Substitutions in a nanobody against a YdhG-like domain-containing protein

The target is a YdhG-like domain-containing protein from Bacteria, with this sequence: MADDSDVTAFLATVPDAQRRADAERLCELAAEVTGAPPALWSGSIIGFGSHHYRYESGREGDTPAIGFSPRKAALVLYYLPDDESLRARLGSHTTGKGCVYVKRLADVDEEVLGELIRAAFQTRNVT
The starting binder, a nanobody, has this sequence: QVQLVESGGGLVQPGGRLRLSCAASGFTYDPHDMQWYRQSPGTERELVAAINIILGTTDYGDSVKGRFTISRDNAKTTVYLEMNSLKPEDTATYYCSADTEEKTYWGRGTQVTVSS

Co-folded model of the target and the binder:
Amino acid sequence: MADDSDVTAFLATVPDAQRRADAERLCELAAEVTGAPPALWSGSIIGFGSHHYRYESGREGDTPAIGFSPRKAALVLYYLPDDESLRARLGSHTTGKGCVYVKRLADVDEEVLGELIRAAFQTRNVT
Amino acid sequence: QVQLVESGGGLVQPGGRLRLSCAASGFTYDPHDMQWYRQSPGTERELVAAINIILGTTDYGDSVKGRFTISRDNAKTTVYLEMNSLKPEDTATYYCSADTEEKTYWGRGTQVTVSS
Repeated sequence: MADDSDVTAFLATVPDAQRRADAERLCELAAEVTGAPPALWSGSIIGFGSHHYRYESGREGDTPAIGFSPRKAALVLYYLPDDESLRARLGSHTTGKGCVYVKRLADVDEEVLGELIRAAFQTRNVT
Repeated sequence: QVQLVESGGGLVQPGGRLRLSCAASGFTYDPHDMQWYRQSPGTERELVAAINIILGTTDYGDSVKGRFTISRDNAKTTVYLEMNSLKPEDTATYYCSADTEEKTYWGRGTQVTVSS
């Protein structure tokens, strides 16, 4: 687990023990494959790296390069790439707009998930 | 082709409430952010609220914090602005906007008038 005390405190608040253990493992996996420490975004999103945006309107800001949130119904992973080949090999999941939903980490291939996370990070992270 | 359609504006008394909707369609890829802006005659357009479409995180202009709430309906790519405790100074044309990596899109606006 990375050293962010806010992330550690947030994970401790996840009431379902299974969801909490999966979130802790996912945090470790993402830290390993990205090489970035976890950070807590907006109180409930565990993020890795940073993605800076600037729009034609002049609006700008930051998001995590990749992130996830342990929710009641699922782990929600943000910004995973739209790679059909990798997603077909991932295991049990559903999709939403910019999101991948995983009920149990045991239901997915962690090596494939790591590849998806690494690819998203490499594309999105601003060094 | 991209369309942003605002609705829900109207005339309301001070202290009242309104809910604006912005229906977005025609994007090949979903926008990163959507916003509400407002403009009164003779003033510059000002940011009212913004939402990150993927993360759901929000930001607000100082004059509306605590009174207005931006939200989204993921199923329809619709963004809402719930306006409470309305004041005469909230009178303006309210515009929906959407930011993509390439371009910012704007709706045609909906009028909100707060008057006794």

Residues are numbered sequentially along each chain shown; every structure here is computed, and every effect is read from the interface score of a structure prediction model, with no experiment behind it.

1. What happens if H32, in the binder's CDR1, becomes a glutamate, H32E? The mutant scores above the starting design and becomes the running best, so E32 is carried forward. The histidine hydrogen-bonds to and packs against the target's Y55; the glutamate makes the same two kinds of contact with the target's Y79 instead. Nearby, D30 of the binder loses its packing on the target's K97 but keeps its salt bridge there. Perhaps a negative charge suits a target face that carries R59 and K97, although the model shows no salt bridge from E32 itself.

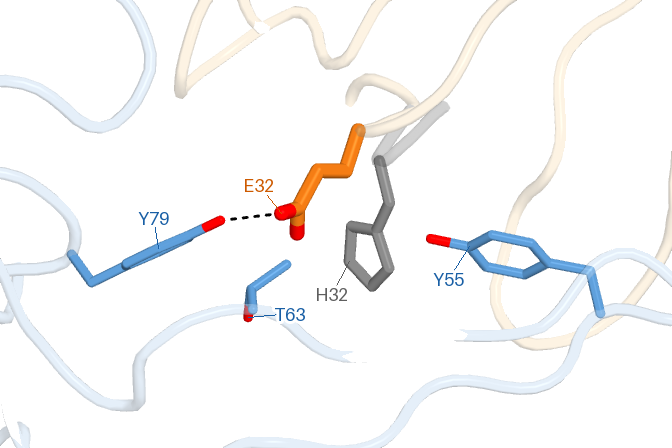
Close-up of H32E, with the old side chain in gray, the new one in orange and the target's Y55, T63 and Y79 in blue. Here and below, any dashes link polar atoms that lie close in one sampled model; some don't hold up in repeat predictions, and the text doesn't count them.

2. Now move to CDR3: can T100 be exchanged for a leucine, T100L? The calculation disfavors it heavily, placing the mutant far below the running best, which stays as it is. In the running best, T100 makes only a light contact with the target's Y55. With leucine, the model no longer settles on a binding pose it trusts, so there are no new contacts to read. So slight a contact does not explain so large a loss. One possibility is that a bulkier, greasy side chain is poorly tolerated here.

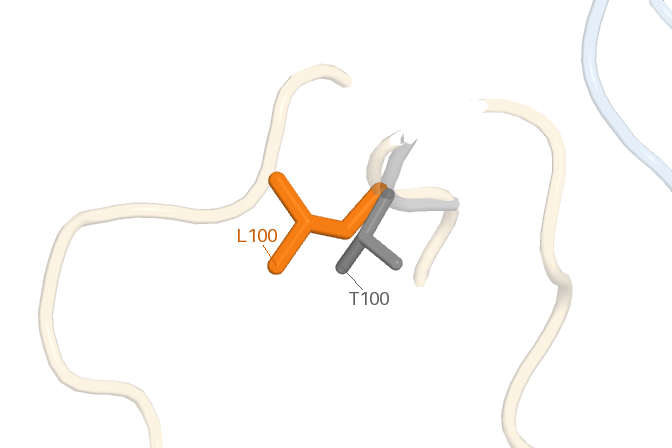
Close-up of T100L, with the variant laid onto the earlier design's pose and no target residue close enough to be drawn.

3. A little further along CDR3, what does K103I do? This mutant comes out behind in the prediction, and K103 is kept. Both the lysine and the isoleucine only graze the target's E56, but isoleucine has no positive charge to offer that acid, which may be part of the cost. Other binder residues shift as well. E32 trades its packing on the target's Y79 for packing on Y53 and Y55, D33 gives up packing on Y55 for a hydrogen bond to Y53, and L55 loses its contact with Y78.

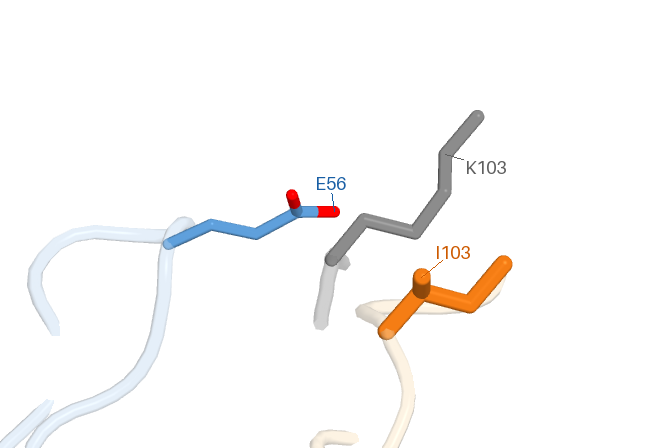
Close-up of K103I, with the target's E56 drawn.

4. What if D99, also in CDR3, becomes a large aromatic residue, D99F? The predicted effect is strongly negative, and the aspartate remains. In the running best, D99 does three things: it packs on the target's Y55, hydrogen-bonds to S57 and forms a salt bridge with R59. With phenylalanine, the model gives no binding arrangement that can be relied on. Phenylalanine cannot form a salt bridge with R59, and that lost pairing is a plausible reason for the fall.

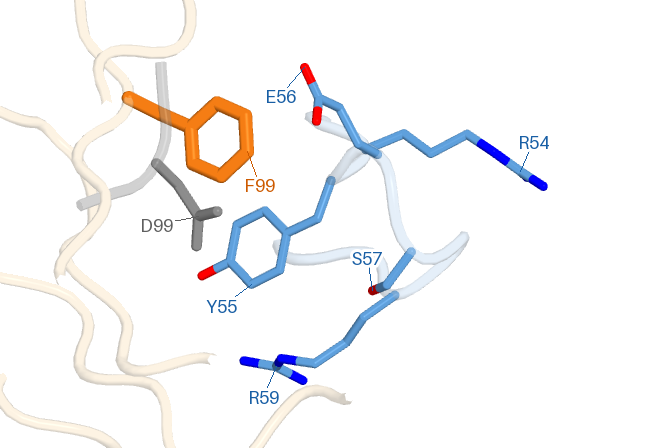
Close-up of D99F, with the target's R54, Y55, E56, S57 and R59 drawn.

5. Isoleucine and leucine are the same size and equally greasy, so does it matter which one sits at position 54 in CDR2? Ask it with I54L. It does matter here: the mutant scores below the running best, and I54 stays. The isoleucine packs on the target's Y79 and G98, while the leucine packs on I45, Y78 and Y79. Elsewhere in the binder, Y29 gains a hydrogen bond to the target's D82, and E32 moves its packing from Y79 to Y53 and Y55. D33 stops packing on Y55, and D30 loses its salt bridge with K97. That lost charge pairing may outweigh the extra greasy contact.

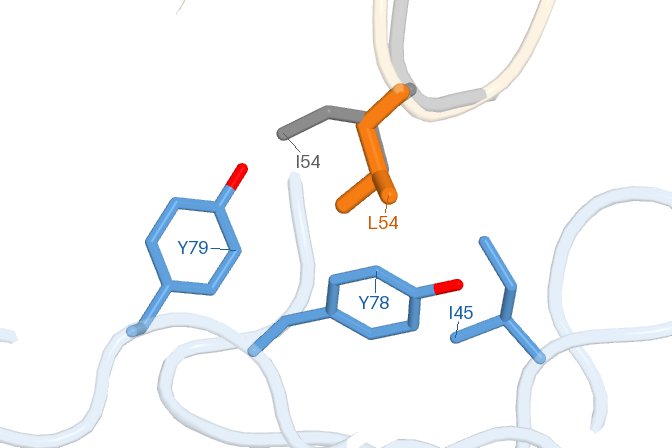
Close-up of I54L, with the old binder laid onto the new pose and the target's I45, Y78 and Y79 drawn.

6. Return to position 103 and keep the positive charge this time: what does K103R change? Almost nothing. The mutant scores level with the running best and is not carried forward. Arginine, like lysine, makes only a light contact with the target's E56, and no other contact is seen to change. Set beside K103I, this fits the idea that a positive charge near E56 matters more than which residue supplies it.

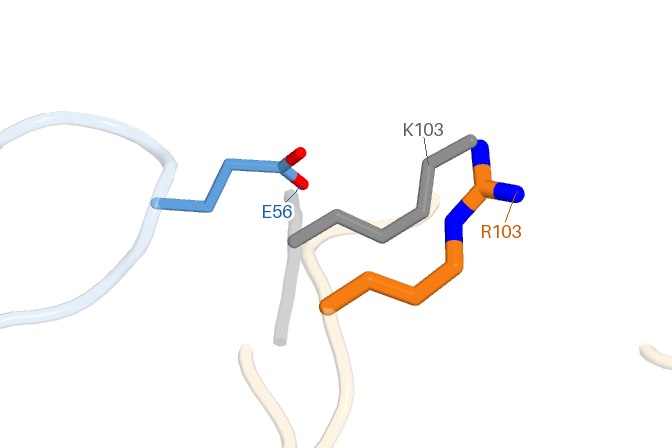
Close-up of K103R, with the target's E56 drawn.

7. L55 is a neighbor of I54 in CDR2. Does it tolerate a polar side chain, as in L55N? The calculation disfavors this substitution by a wide margin, and the leucine is retained. L55 packs on four target residues: I45, T63, Y78 and Y79. The asparagine packs only on I45 and Y78, and adds a hydrogen bond to Y79. Meanwhile E32 of the binder switches its hydrogen bond and its packing from Y79 to Y55. A polar amide is probably a poor replacement for a greasy side chain beside I45, and one new hydrogen bond does not appear to make up for it.

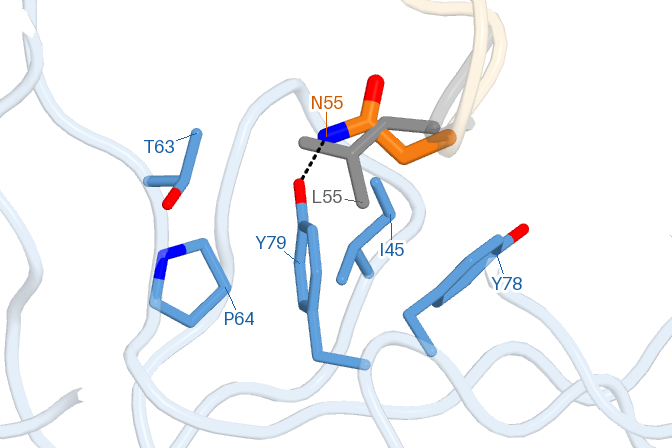
Close-up of L55N, with the target's I45, T63, P64, Y78 and Y79 drawn.

8. Back in CDR1, could an aromatic ring do the work of an acid at position 30, as in D30Y? Not according to the prediction, where the mutant comes out behind the running best and D30 stays. The aspartate holds the target's K97 through a salt bridge; the tyrosine packs on K97 and G98 instead. Around it, E32 gains a hydrogen bond to Y55 but loses its packing on Y79, and D33 packs on R59 rather than Y55. N52 gains a hydrogen bond to Y53, and I54 lets go of G98. It may be that tyrosine's packing does not fully repay the lost charge pairing.

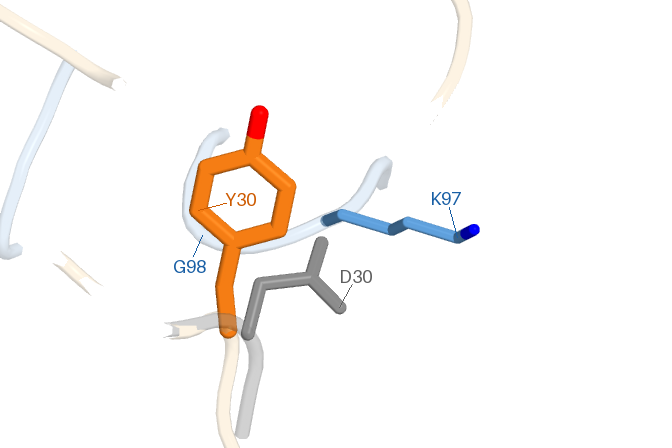
Close-up of D30Y, with the old binder laid onto the new pose and the target's K97 and G98 drawn.

9. Asparagine tests polarity at position 55, so what does a larger greasy residue do there, in L55F? The mutant falls far below the running best, and L55 is kept. The leucine's packing on the target's I45, T63, Y78 and Y79 has no dependable counterpart, because the model does not commit to a pose for the phenylalanine version. Since phenylalanine is also greasy, its size is the likelier problem.

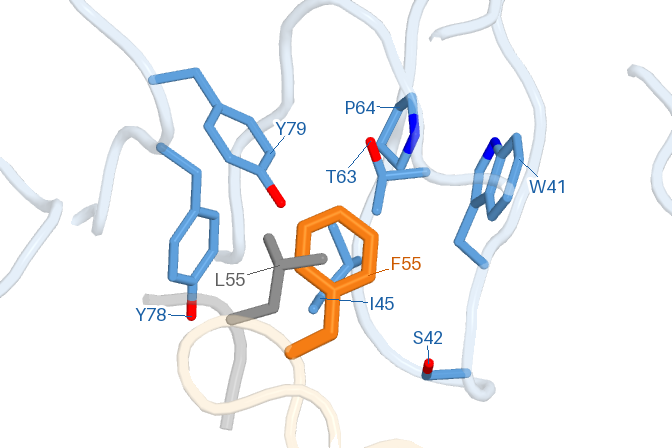
Close-up of L55F, with the target's W41, S42, I45, T63, P64, Y78 and Y79 drawn.

10. Is the trouble with phenylalanine at position 99 only its bulk? D99I puts a smaller greasy residue in the same place in CDR3. This substitution, too, has a strongly negative predicted effect, and D99 stays. Once more the aspartate's packing on the target's Y55, its hydrogen bond to S57 and its salt bridge with R59 give way to a model without a trustworthy interface. Isoleucine is no more able than phenylalanine to pair with a positive charge, which points to the loss of the acid rather than to bulk alone.

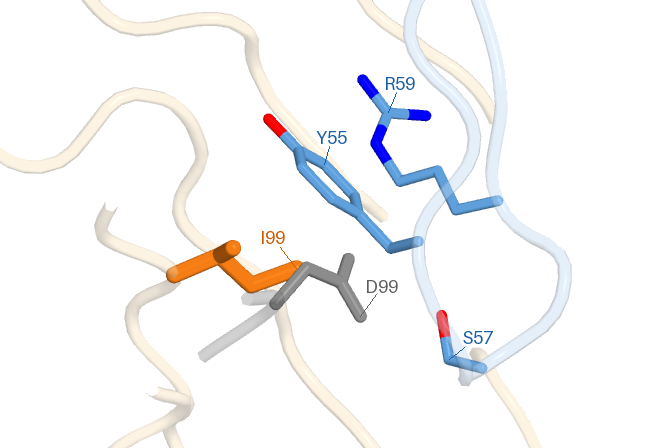
Close-up of D99I, with the target's Y55, S57 and R59 drawn.

11. Tyrosine is one aromatic choice at position 30; what about the larger D30W? Here the calculation sees no real difference, and since the mutant does not pass the running best, D30 remains. The salt bridge to the target's K97 is gone, and W30 packs on K97 in its place. In the binder's framework, K76 begins to pack on K97 while T77 loses its hydrogen bond to that same lysine. Tryptophan's broader aromatic surface may compensate for the missing charge in a way that tyrosine's does not.

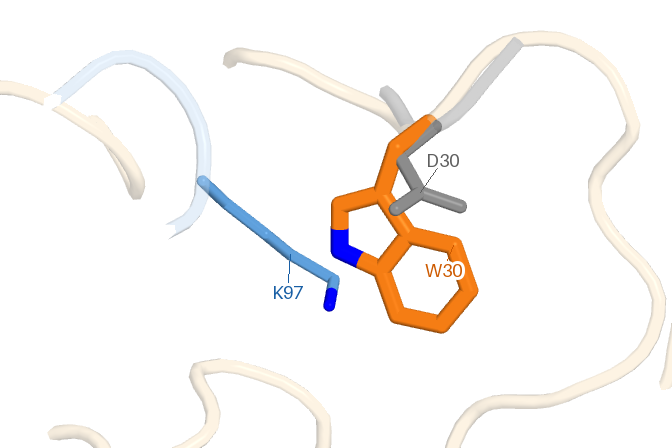
Close-up of D30W, with the target's K97 drawn.

12. T57, in CDR2, lies at the edge of the contact area. Can it take a negative charge, as in T57E? The mutant lands far below the running best, and the threonine stays. T57 touches the target's S42 and I45 only lightly, and after the substitution the model offers no pose worth reading. A charged side chain is likely to be unwelcome next to greasy I45, though the light contacts alone would not predict so large a drop.

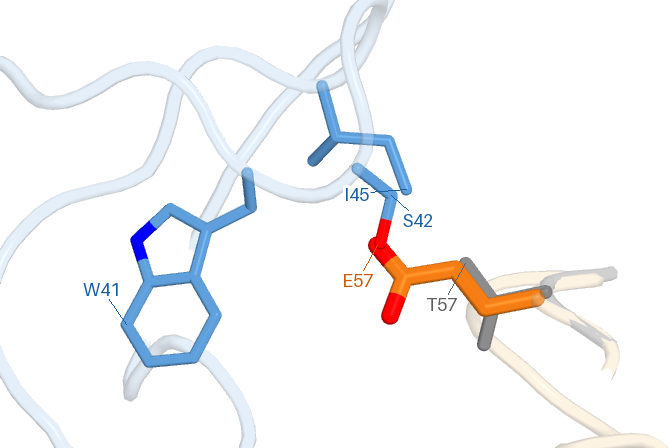
Close-up of T57E, with the variant laid onto the earlier design's pose and the target's W41, S42 and I45 drawn.

13. The same kind of question applies at position 54: what does an acid do there, in I54D? It is disfavored by the calculation, again by a large margin, and I54 is kept. The isoleucine packs on the target's Y79 and G98, whereas the aspartate leaves the model without a confident interface. A small charged side chain cannot supply the greasy packing that isoleucine gives, which is probably what is missed.

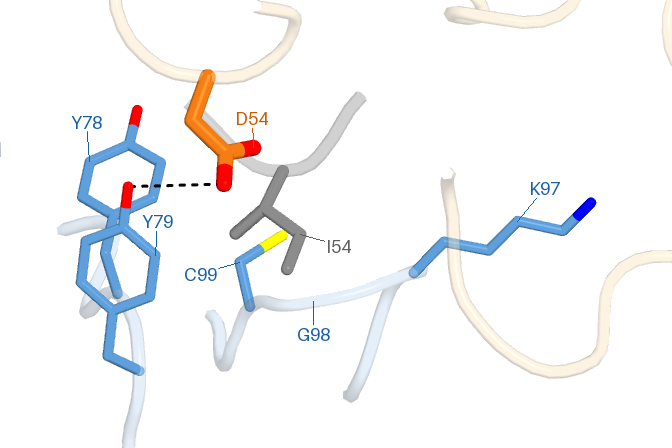
Close-up of I54D, with the target's Y78, Y79, K97, G98 and C99 drawn.

14. Might an aromatic residue succeed at binder position 55 if it also carries a hydroxyl, as in L55Y? The prediction puts this mutant far behind, so the leucine holds its place. As with phenylalanine, the contacts to the target's I45, T63, Y78 and Y79 are replaced by no reliable pose. Both aromatic residues are larger than leucine, so the space available here is probably limited.

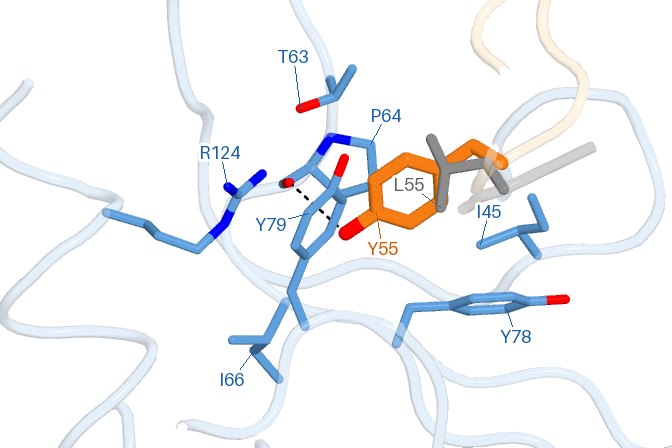
Close-up of L55Y, with the target's I45, T63, P64, I66, Y78, Y79 and R124 drawn.

15. What if the charge stays and only the length changes, as in D33E in CDR1? The mutant comes out ahead in the prediction and becomes the running best, so E33 now joins E32. Both acids form a salt bridge with the target's R59. The aspartate also packs on Y55, while the glutamate hydrogen-bonds to Y53. Around it, E32 gains packing on Y53 and Y55, and the binder's D59 gains a salt bridge of its own with the target's R59. The longer side chain may simply reach Y53 without giving up R59.

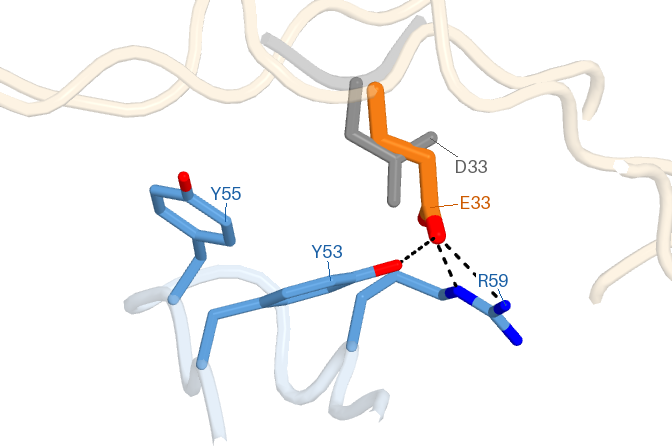
Close-up of D33E, with the target's Y53, Y55 and R59 drawn.

16. With E33 in place, is the glutamate at position 32 still preferred to the original histidine? E32H asks by reversing the first substitution. The mutant scores below the running best, and E32 stays. Both residues pack on the target's Y53 and Y55, but the hydrogen bond moves from Y79 to Y55. Y29 gains a hydrogen bond to D82, and L55 gains packing on W41 and a backbone hydrogen bond to S42. Against that, D30 loses its salt bridge with K97, E33 its hydrogen bond to Y53, and I54 its packing on G98. The lost charge pairing at K97 may weigh most.

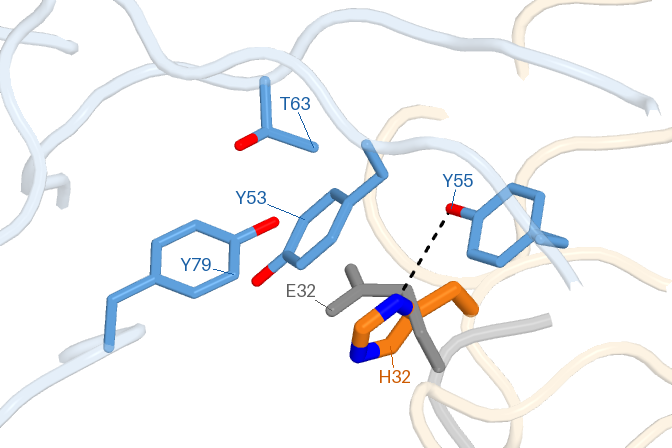
Close-up of E32H, with the target's Y53, Y55, T63 and Y79 drawn.

17. Position 99 can also be asked about again in this new setting: what does D99L do? The predicted effect is close to nil, and the mutant is not carried forward. In the running best, D99 packs on the target's Y55 and hydrogen-bonds to S57, but no longer shows a salt bridge with R59. The leucine packs on Y55 and R59. Elsewhere, D30 exchanges its salt bridge with K97 for a hydrogen bond to the backbone of G98, N52 gains a hydrogen bond to Y53, and L55 gains W41 while losing I45 and Y79. Since E33 and D59 of the binder now pair with R59, an acid at position 99 may be less needed.

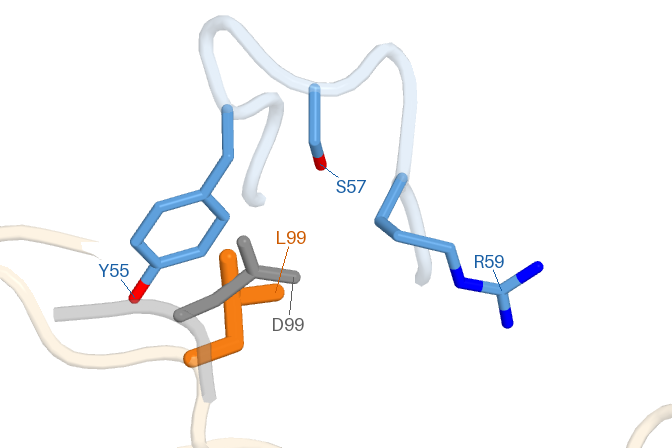
Close-up of D99L, with the target's Y55, S57 and R59 drawn.

18. And if T57 in CDR2 becomes a large aromatic residue rather than an acid, as in T57Y? The substitution is favored by the calculation: the mutant scores above the running best and replaces it, so Y57 is carried forward with E32 and E33. The threonine only brushes the target's S42. The tyrosine packs on W41 and S42 and hydrogen-bonds to the backbone of S42. N52 gains a hydrogen bond to Y53, while L55 takes up W41 and a backbone hydrogen bond to S42, letting go of I45 and Y79. An aromatic side chain with a hydroxyl can both pack on W41 and hydrogen-bond, which probably helps.

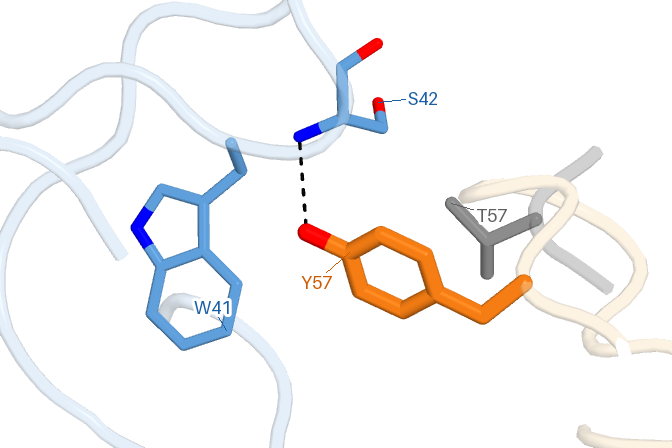
Close-up of T57Y, with the target's W41 and S42 drawn.

The best design overall therefore carries three substitutions, H32E, D33E and T57Y, and it scores far above the starting design in the prediction. Its sequence is: QVQLVESGGGLVQPGGRLRLSCAASGFTYDPEEMQWYRQSPGTERELVAAINIILGYTDYGDSVKGRFTISRDNAKTTVYLEMNSLKPEDTATYYCSADTEEKTYWGRGTQVTVSS

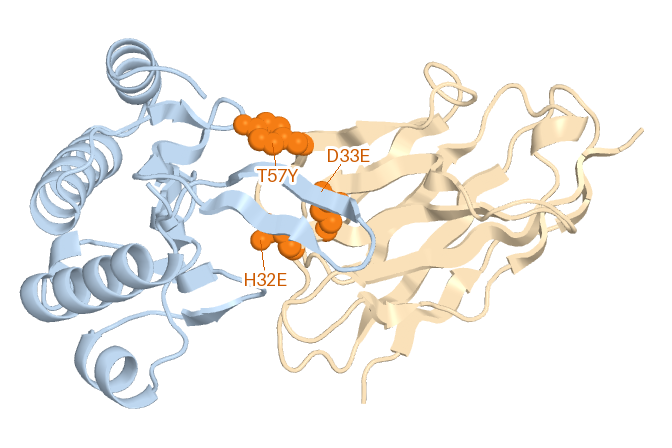
The whole final complex, with the target in pale blue, the binder in pale orange and the side chains that differ from the start shown as orange spheres.

So what does this target want from a binder? The predictions favor acids in CDR1, facing the target's basic R59 and K97. Glutamate is preferred to histidine at position 32 in both settings tried, and to aspartate at position 33, where it holds R59 and reaches Y53. At position 30, aspartate and tryptophan score alike and tyrosine scores lower, so a negative charge is a sound choice there but not the only one.

In CDR2, the predictions favor greasy side chains of the right shape. Position 54 prefers isoleucine to leucine and strongly disfavors aspartate. Position 55 wants leucine: asparagine is too polar, and phenylalanine and tyrosine are probably too big. Position 57 favors tyrosine, which packs on W41 and S42, and is best kept free of glutamate.

In CDR3, threonine is much preferred to leucine at position 100, for reasons the contacts leave unclear. Position 103 seems to want a positive charge, lysine or arginine, near E56. Position 99 calls for more caution. Phenylalanine and isoleucine are strongly disfavored while D33 is present, yet leucine costs almost nothing once E33 is in place. Because both the replacement and its surroundings differ, the acid at 99 may matter less in the final design, but that remains open. Q35, N52, D59 and T104 also contribute contacts in the final model, but none of them is varied here, so their preferences are unknown.